The binder covered a stretch of strands and adjoining loops on a BrnT family toxin from Alphaproteobacteria, reaching to the helix and tail at the end of the target's chain. This surface mixed hydrophobic side chains with acidic ones.

Target sequence: MDDRWTWDPIKAERNLAKHRVSFELAALVFQDPMQLTFDDPERSEMRFRTLGSVGGAVLVVAHTCPTETEPGRIISARRATPRERRMYHEKP

Starting minibinder, 63 residues: MSDKEFMKYASKEDRKFVRRLEKGEASLEDMFKIAEEFIKKSKSELLAKFFIRLLRTAAYIYL

Every structure and binding outcome here was computed, and none was measured.

## Design 1: two loop positions

Binder serine 44 was changed to asparagine and leucine 63 to aspartate. Ser44 had hydrogen-bonded to target Glu68, and the Leu63 backbone to target Lys91.

The model predicted greatly impaired binding, so the starting design stayed. No reliable pose emerged to show which mutation was responsible.

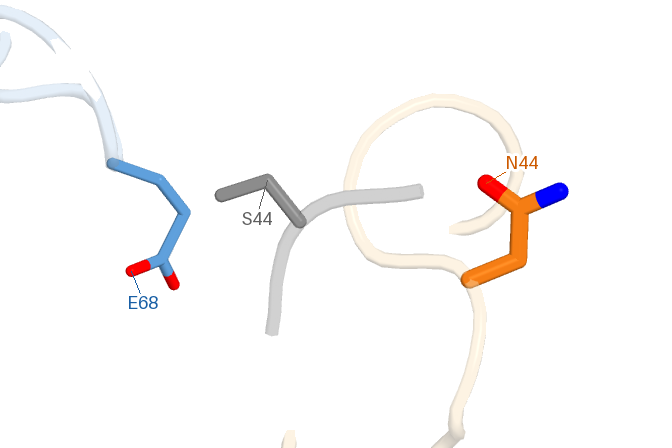
Serine 44 to asparagine near target Glu68, laid onto the earlier pose, with the old side chain gray, the new one orange and target residues blue. Here and below, any dashes link polar atoms that lie close in one sampled model; the discussion ignores those that don't recur across predictions.

## Design 2: first and third helices

Serine 11 became isoleucine, aspartate 14 tyrosine, phenylalanine 50 leucine and isoleucine 61 leucine. Ser11 had grazed target Asp39 and Met46, and Asp14 had sat near that same aspartate. Phe50 had touched target Thr37, Phe48, His63, Cys65 and Pro66, and Ile61 target Phe38, Met87 and Pro92.

Carrying these mutations, the binder was predicted to be stronger, and it became the best design so far. Ile11 rested against target Asp39 and Met46, and Tyr14 against Asp39. Leu50 kept only Phe48 and Cys65, while Leu61 kept its predecessor's partners. Added packing and relief of charge repulsion may have helped, though no mutation was isolated.

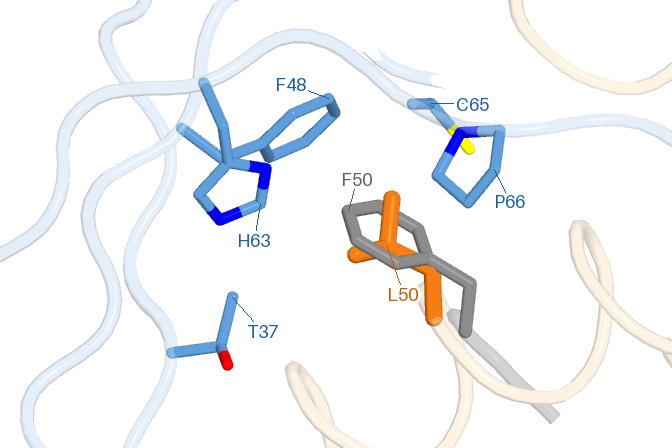
Phenylalanine 50 to leucine, with target Thr37, Phe48, His63, Cys65 and Pro66.

## Design 3: redistributing bulk

Methionine 7 went to glutamine, leucine 46 to tyrosine, leucine 50 to alanine and arginine 53 to tyrosine. On the target, Met7 had brushed Met46, Leu46 had touched Arg4 and the Pro66–Glu68 loop, Leu50 Phe48 and Cys65, and Arg53 Gln35 and Thr37.

The variant showed reduced predicted binding and was dropped. Tyr46 lost target Arg4 and a backbone hydrogen bond to Glu68, Ala50 lost Phe48, and Tyr53 lost Thr37. These losses apparently outweighed new hydrogen bonds from binder Arg56.

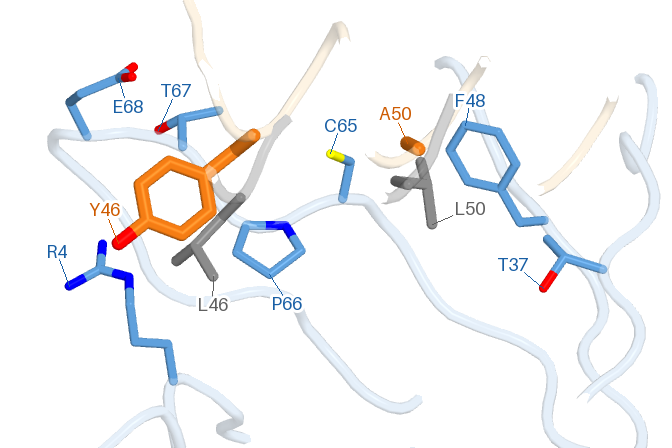
Leucine 46 to tyrosine and leucine 50 to alanine, with target Arg4, Phe48 and Cys65 through Glu68.

## Design 4: position 61

Leucine 61, which had lain against target Phe38, Met87 and Pro92, was mutated to proline.

The computed verdict was strongly unfavorable, and leucine stayed. Pro61 made no lasting target contact. Proline has little reach and no backbone amide hydrogen, so it probably both vacated the hydrophobic patch and disturbed the third helix.

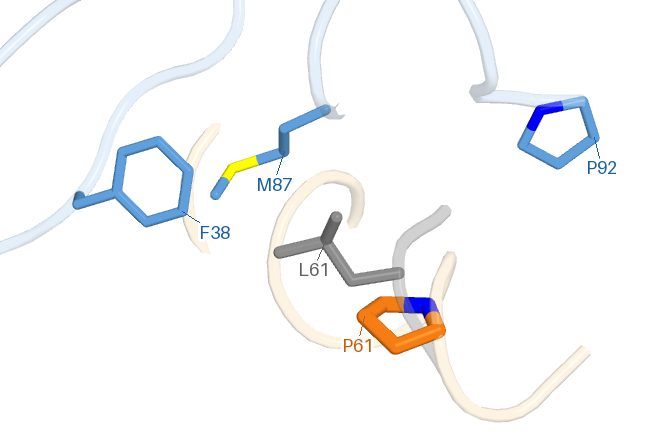
Leucine 61 to proline, with target Phe38, Met87 and Pro92.

## Design 5: two basic residues

Isoleucine 39 was changed to arginine and glutamate 45 to lysine. Ile39, in the second helix, had no stable target contact. Glu45 had hydrogen-bonded through its backbone to target Glu68, bringing like charges together.

The model returned improved binding, and both mutations were carried forward. Lys45 kept the backbone bond, binder Lys49 gained a salt bridge to target Asp3, and Arg39 found no steady partner. Together, the mutations likely suited the acidic surface better.

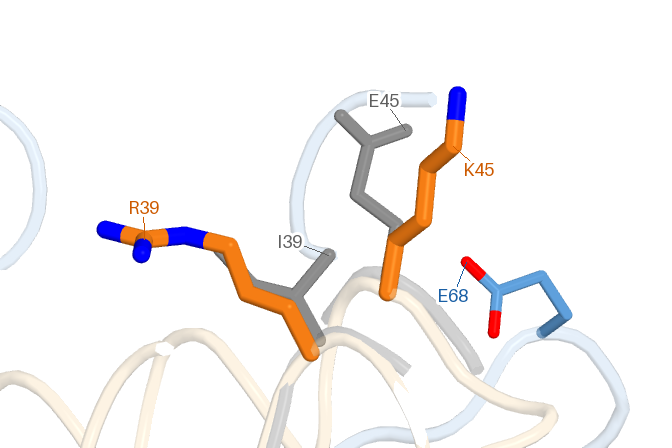
Glutamate 45 to lysine and isoleucine 39 to arginine, with target Glu68.

## Design 6: around the third helix's start

Serine 44, leucine 47 and lysine 49 each became phenylalanine, and arginine 53 became asparagine. Ser44 had bonded to target Glu68, Leu47 had touched Cys65 and Thr67, Lys49 had paired with Asp3, and Arg53 had leaned on Gln35.

This binder was expected to be weaker than the best design so far and was set aside. Asn53 gained a hydrogen bond to target Gln35, but the phenylalanines gave up the Glu68 bond, the Thr67 contact and the salt bridge, probably a poor trade.

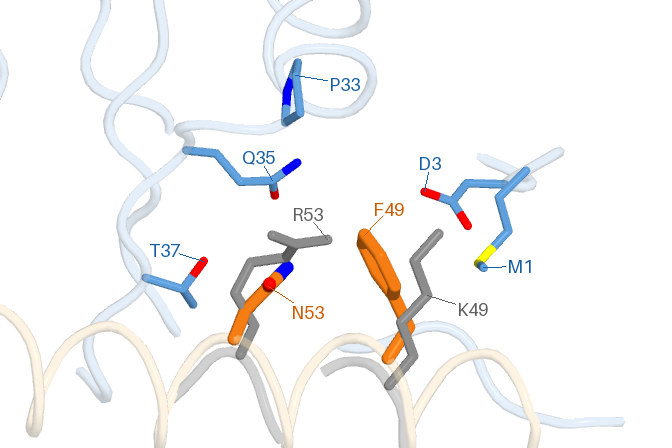
Arginine 53 to asparagine and lysine 49 to phenylalanine, with target Asp3, Gln35 and Thr37.

## Design 7: position 51

Phenylalanine 51, which had rested on target Phe48, was mutated to tryptophan.

The variant showed reduced binding in the model and was not kept. Trp51 still touched Phe48, so the contacts did not explain the loss.

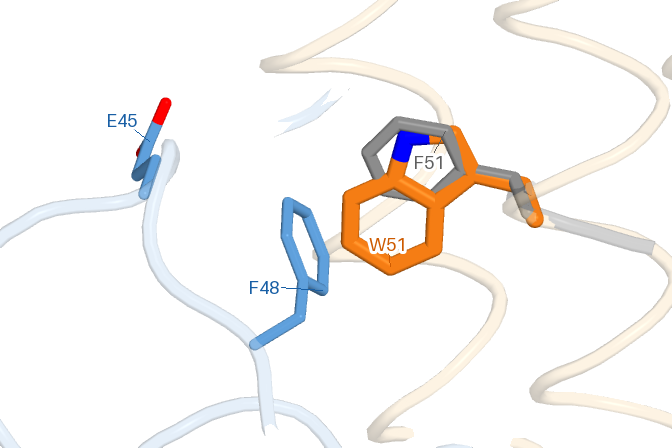
Phenylalanine 51 to tryptophan, with target Glu45 and Phe48.

## Design 8: charge and shape

Aspartate 3 went to tyrosine, arginine 15 to glutamate, leucine 46 to isoleucine and leucine 54 to tyrosine. Binder Asp3 had skimmed target Thr67, and Arg15 had formed a salt bridge with target Asp39. Leu46 had touched target Asp3 and Pro66–Glu68, and Leu54 target Thr37, Phe38 and Phe48.

The predicted verdict was strongly unfavorable, and the design was discarded. It had no dependable pose, but Glu15 may have repelled Asp39, and Tyr54 may have fitted poorly.

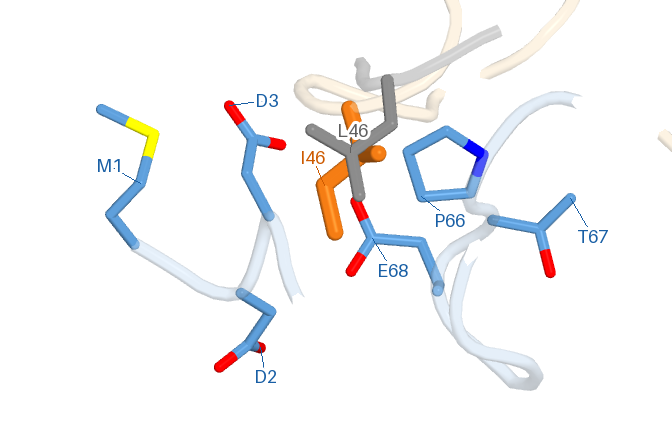
Leucine 46 to isoleucine, with target Asp3 and Pro66 through Glu68.

## Design 9: positions 14 and 61

Tyrosine 14 was changed to leucine and leucine 61 to phenylalanine. Tyr14 had covered target Asp39, and Leu61 target Phe38 and Met87.

The model indicated severely impaired binding, so neither mutation was kept. The binder could not be placed reliably, leaving the cause unresolved.

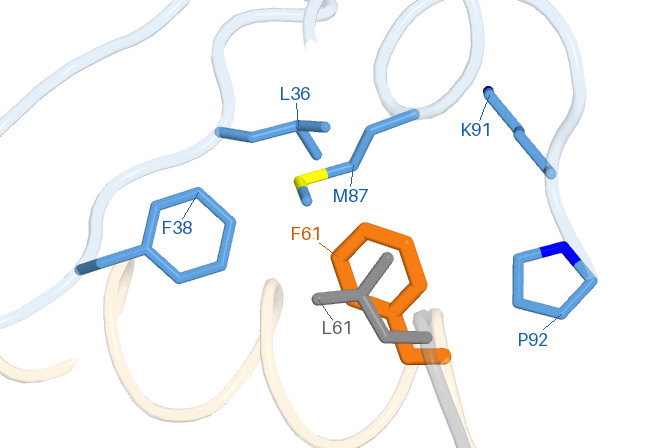
Leucine 61 to phenylalanine, with target Phe38, Met87 and Pro92.

## Design 10: positions 54 and 60

Leucine 54 became isoleucine and tyrosine 60 phenylalanine. Leu54 had sat on target Thr37, Phe38 and Phe48, and Tyr60 on target Leu36 and Lys91.

With this pair, the binder was predicted to be far weaker and was dropped. Phe60 kept both partners, while Ile54 lost Phe38. Isoleucine branches nearer the backbone and may have fitted less well, though the missing tyrosine hydroxyl could also have mattered.

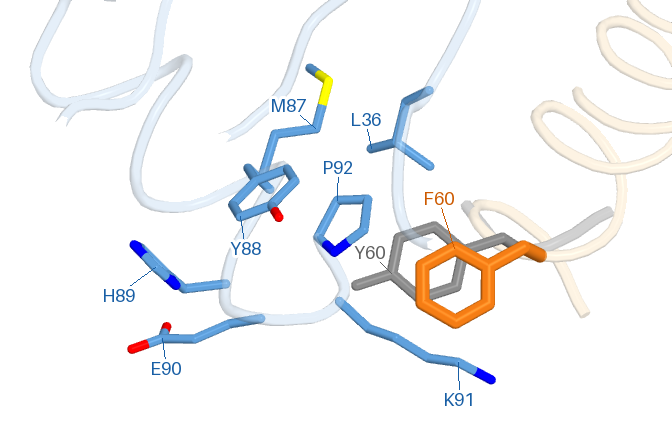
Tyrosine 60 to phenylalanine, with target Leu36 and Met87 through Pro92.

## Design 11: position 46

Leucine 46, which had contacted target Asp3, Pro66, Thr67 and Glu68, was mutated to glycine.

The variant showed lower computed affinity, and leucine stayed. Gly46 only grazed target Cys65 and Pro66, suggesting that this loop needed a side chain to lean on. Glycine may also have loosened the helix.

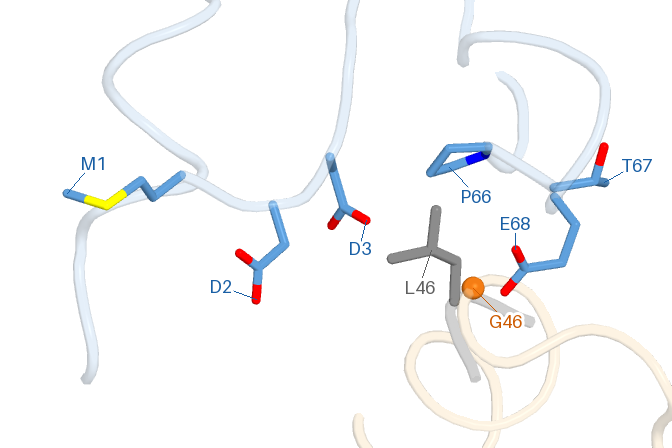
Leucine 46 to glycine, with target Asp3 and Pro66 through Glu68.

## Design 12: positions 44 and 54

Serine 44 went to asparagine and leucine 54 to lysine. Ser44 had bonded to target Glu68, and Leu54 had covered target Thr37, Phe38 and Phe48.

The modelled verdict was heavily unfavorable, and both were rejected. No trustworthy pose resulted. A charge against two aromatic rings was a plausible cause, but Asn44 had also appeared in an earlier large loss.

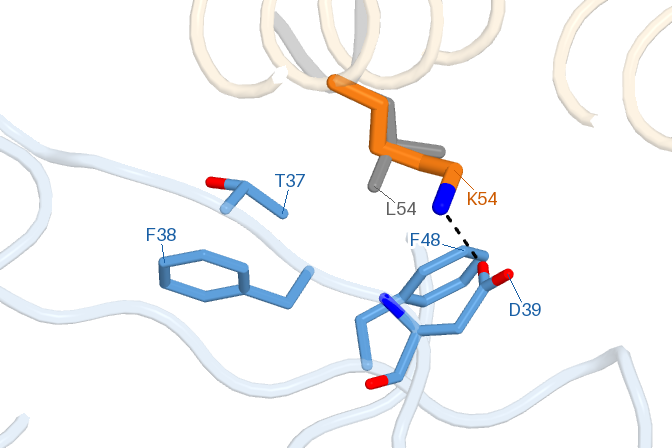
Leucine 54 to lysine, with target Thr37, Phe38, Asp39 and Phe48.

## Design 13: position 47

Leucine 47, which had touched target Cys65 and Thr67, was mutated to isoleucine.

The model predicted improved binding, making this the best design so far. Ile47 kept the same partners, and binder Met7 now reached target Cys65. The altered branching perhaps let the first and third helices settle around that cysteine.

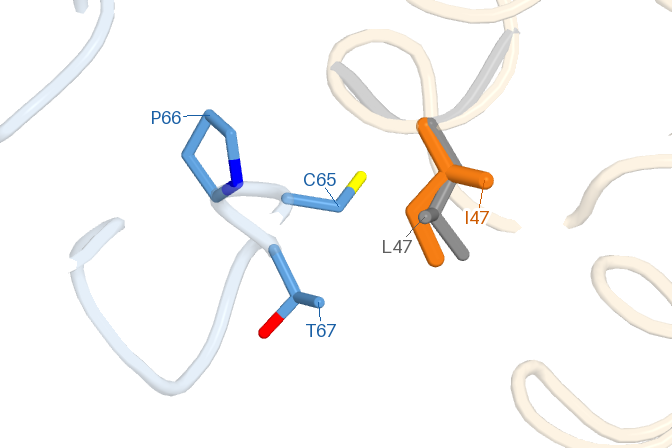
Leucine 47 to isoleucine, with target Cys65, Pro66 and Thr67.

## Design 14: along the third helix

Leucine 46 became threonine, isoleucine 47 asparagine, leucine 54 phenylalanine and tyrosine 60 proline. The first two had together covered target Cys65 through Glu68. Leu54 had touched target Thr37, Phe38 and Phe48, and Tyr60 target Leu36 and Lys91.

This binder was expected to be much weaker and was discarded. Its pose was uncertain, but polar replacements, a bulkier ring and a proline within the helix could each have disrupted packing.

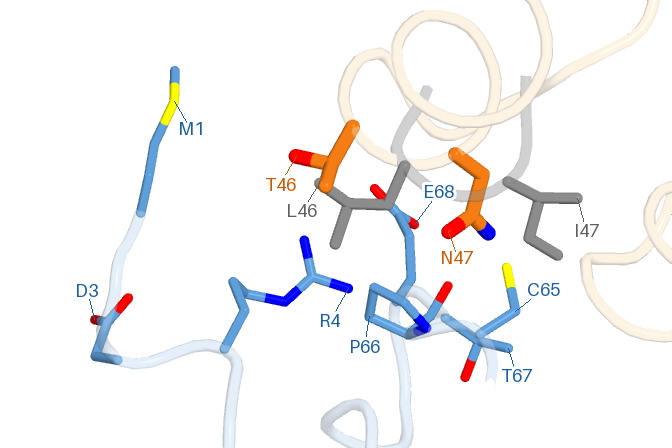
Leucine 46 to threonine and isoleucine 47 to asparagine, with target Cys65 through Glu68.

## Design 15: positions 54 and 62

Leucine 54 was changed to lysine and tyrosine 62 to phenylalanine. Leu54 had rested on target Thr37, Phe38 and Phe48, while Tyr62 had no consistent partner.

The variant showed sharply reduced predicted binding and was dropped. Lys54 formed a salt bridge with target Asp39 but lost Phe38, and binder Ile11 and Tyr14 no longer touched Asp39. The new charge pair apparently could not repay the lost packing.

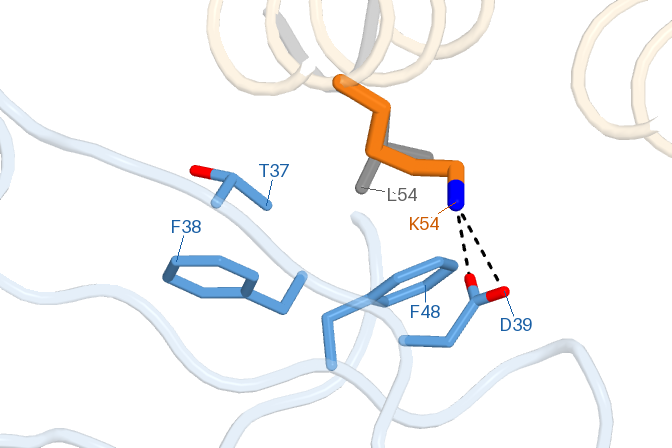
Leucine 54 to lysine, with target Thr37, Phe38, Asp39 and Phe48.

## Design 16: position 61

Leucine 61, still against target Phe38, Met87 and Pro92, was mutated to proline in the updated binder.

The computed verdict was unfavorable, though less severely than in design 4, and leucine stayed. Pro61 merely brushed Pro92, again suggesting that proline could not fill this patch.

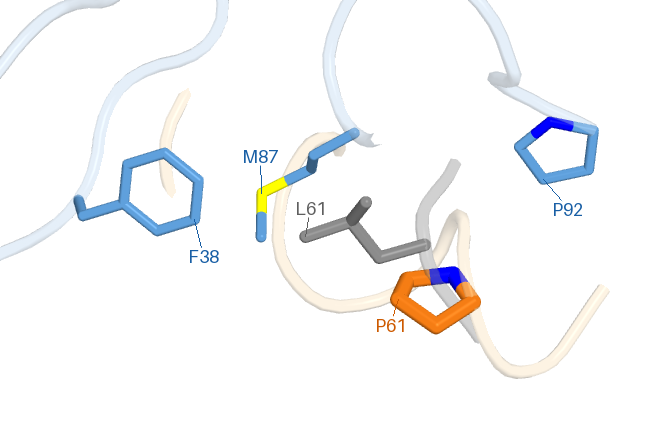
Leucine 61 to proline, with target Phe38, Met87 and Pro92.

## What the predictions favored

Design 13 was the overall best, with far better predicted binding than the start. It combined the mutations of designs 2, 5 and 13: Ile11, Tyr14, Arg39, Lys45, Ile47, Leu50 and Leu61.

Final sequence: MSDKEFMKYAIKEYRKFVRRLEKGEASLEDMFKIAEEFRKKSKSKLIAKLFIRLLRTAAYLYL

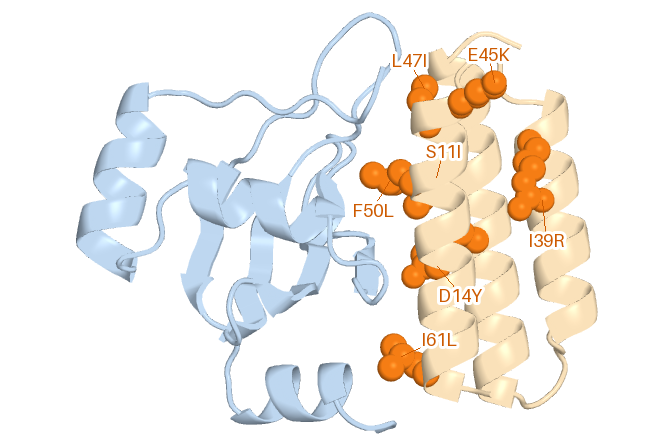
The final complex, with the target pale blue, the binder pale orange and side chains that differ from the start as orange spheres.

The binder's third helix carried most of the interface, and the predictions favored medium-sized aliphatic side chains along it. Leu46 and Ile47 covered target Cys65 through Glu68, Leu50 and Leu54 met target Phe48, and Leu54 and Leu61 shared target Phe38. Phe51 and Tyr60 added aromatic contacts, while Thr57, never varied, hydrogen-bonded to the backbone of target Thr37.

Around this core, the predictions favored basic or neutral residues facing the target's acids: Ile11, Tyr14 and Arg15 at Asp39, Ser44 and Lys45 at Glu68, and Lys49 at Asp3.

Single mutations argued against glycine at binder position 46, tryptophan at 51 and proline at 61. Every design that replaced Leu54 was predicted to bind far worse, so although each also carried other mutations, the predictions favored leaving that leucine in place.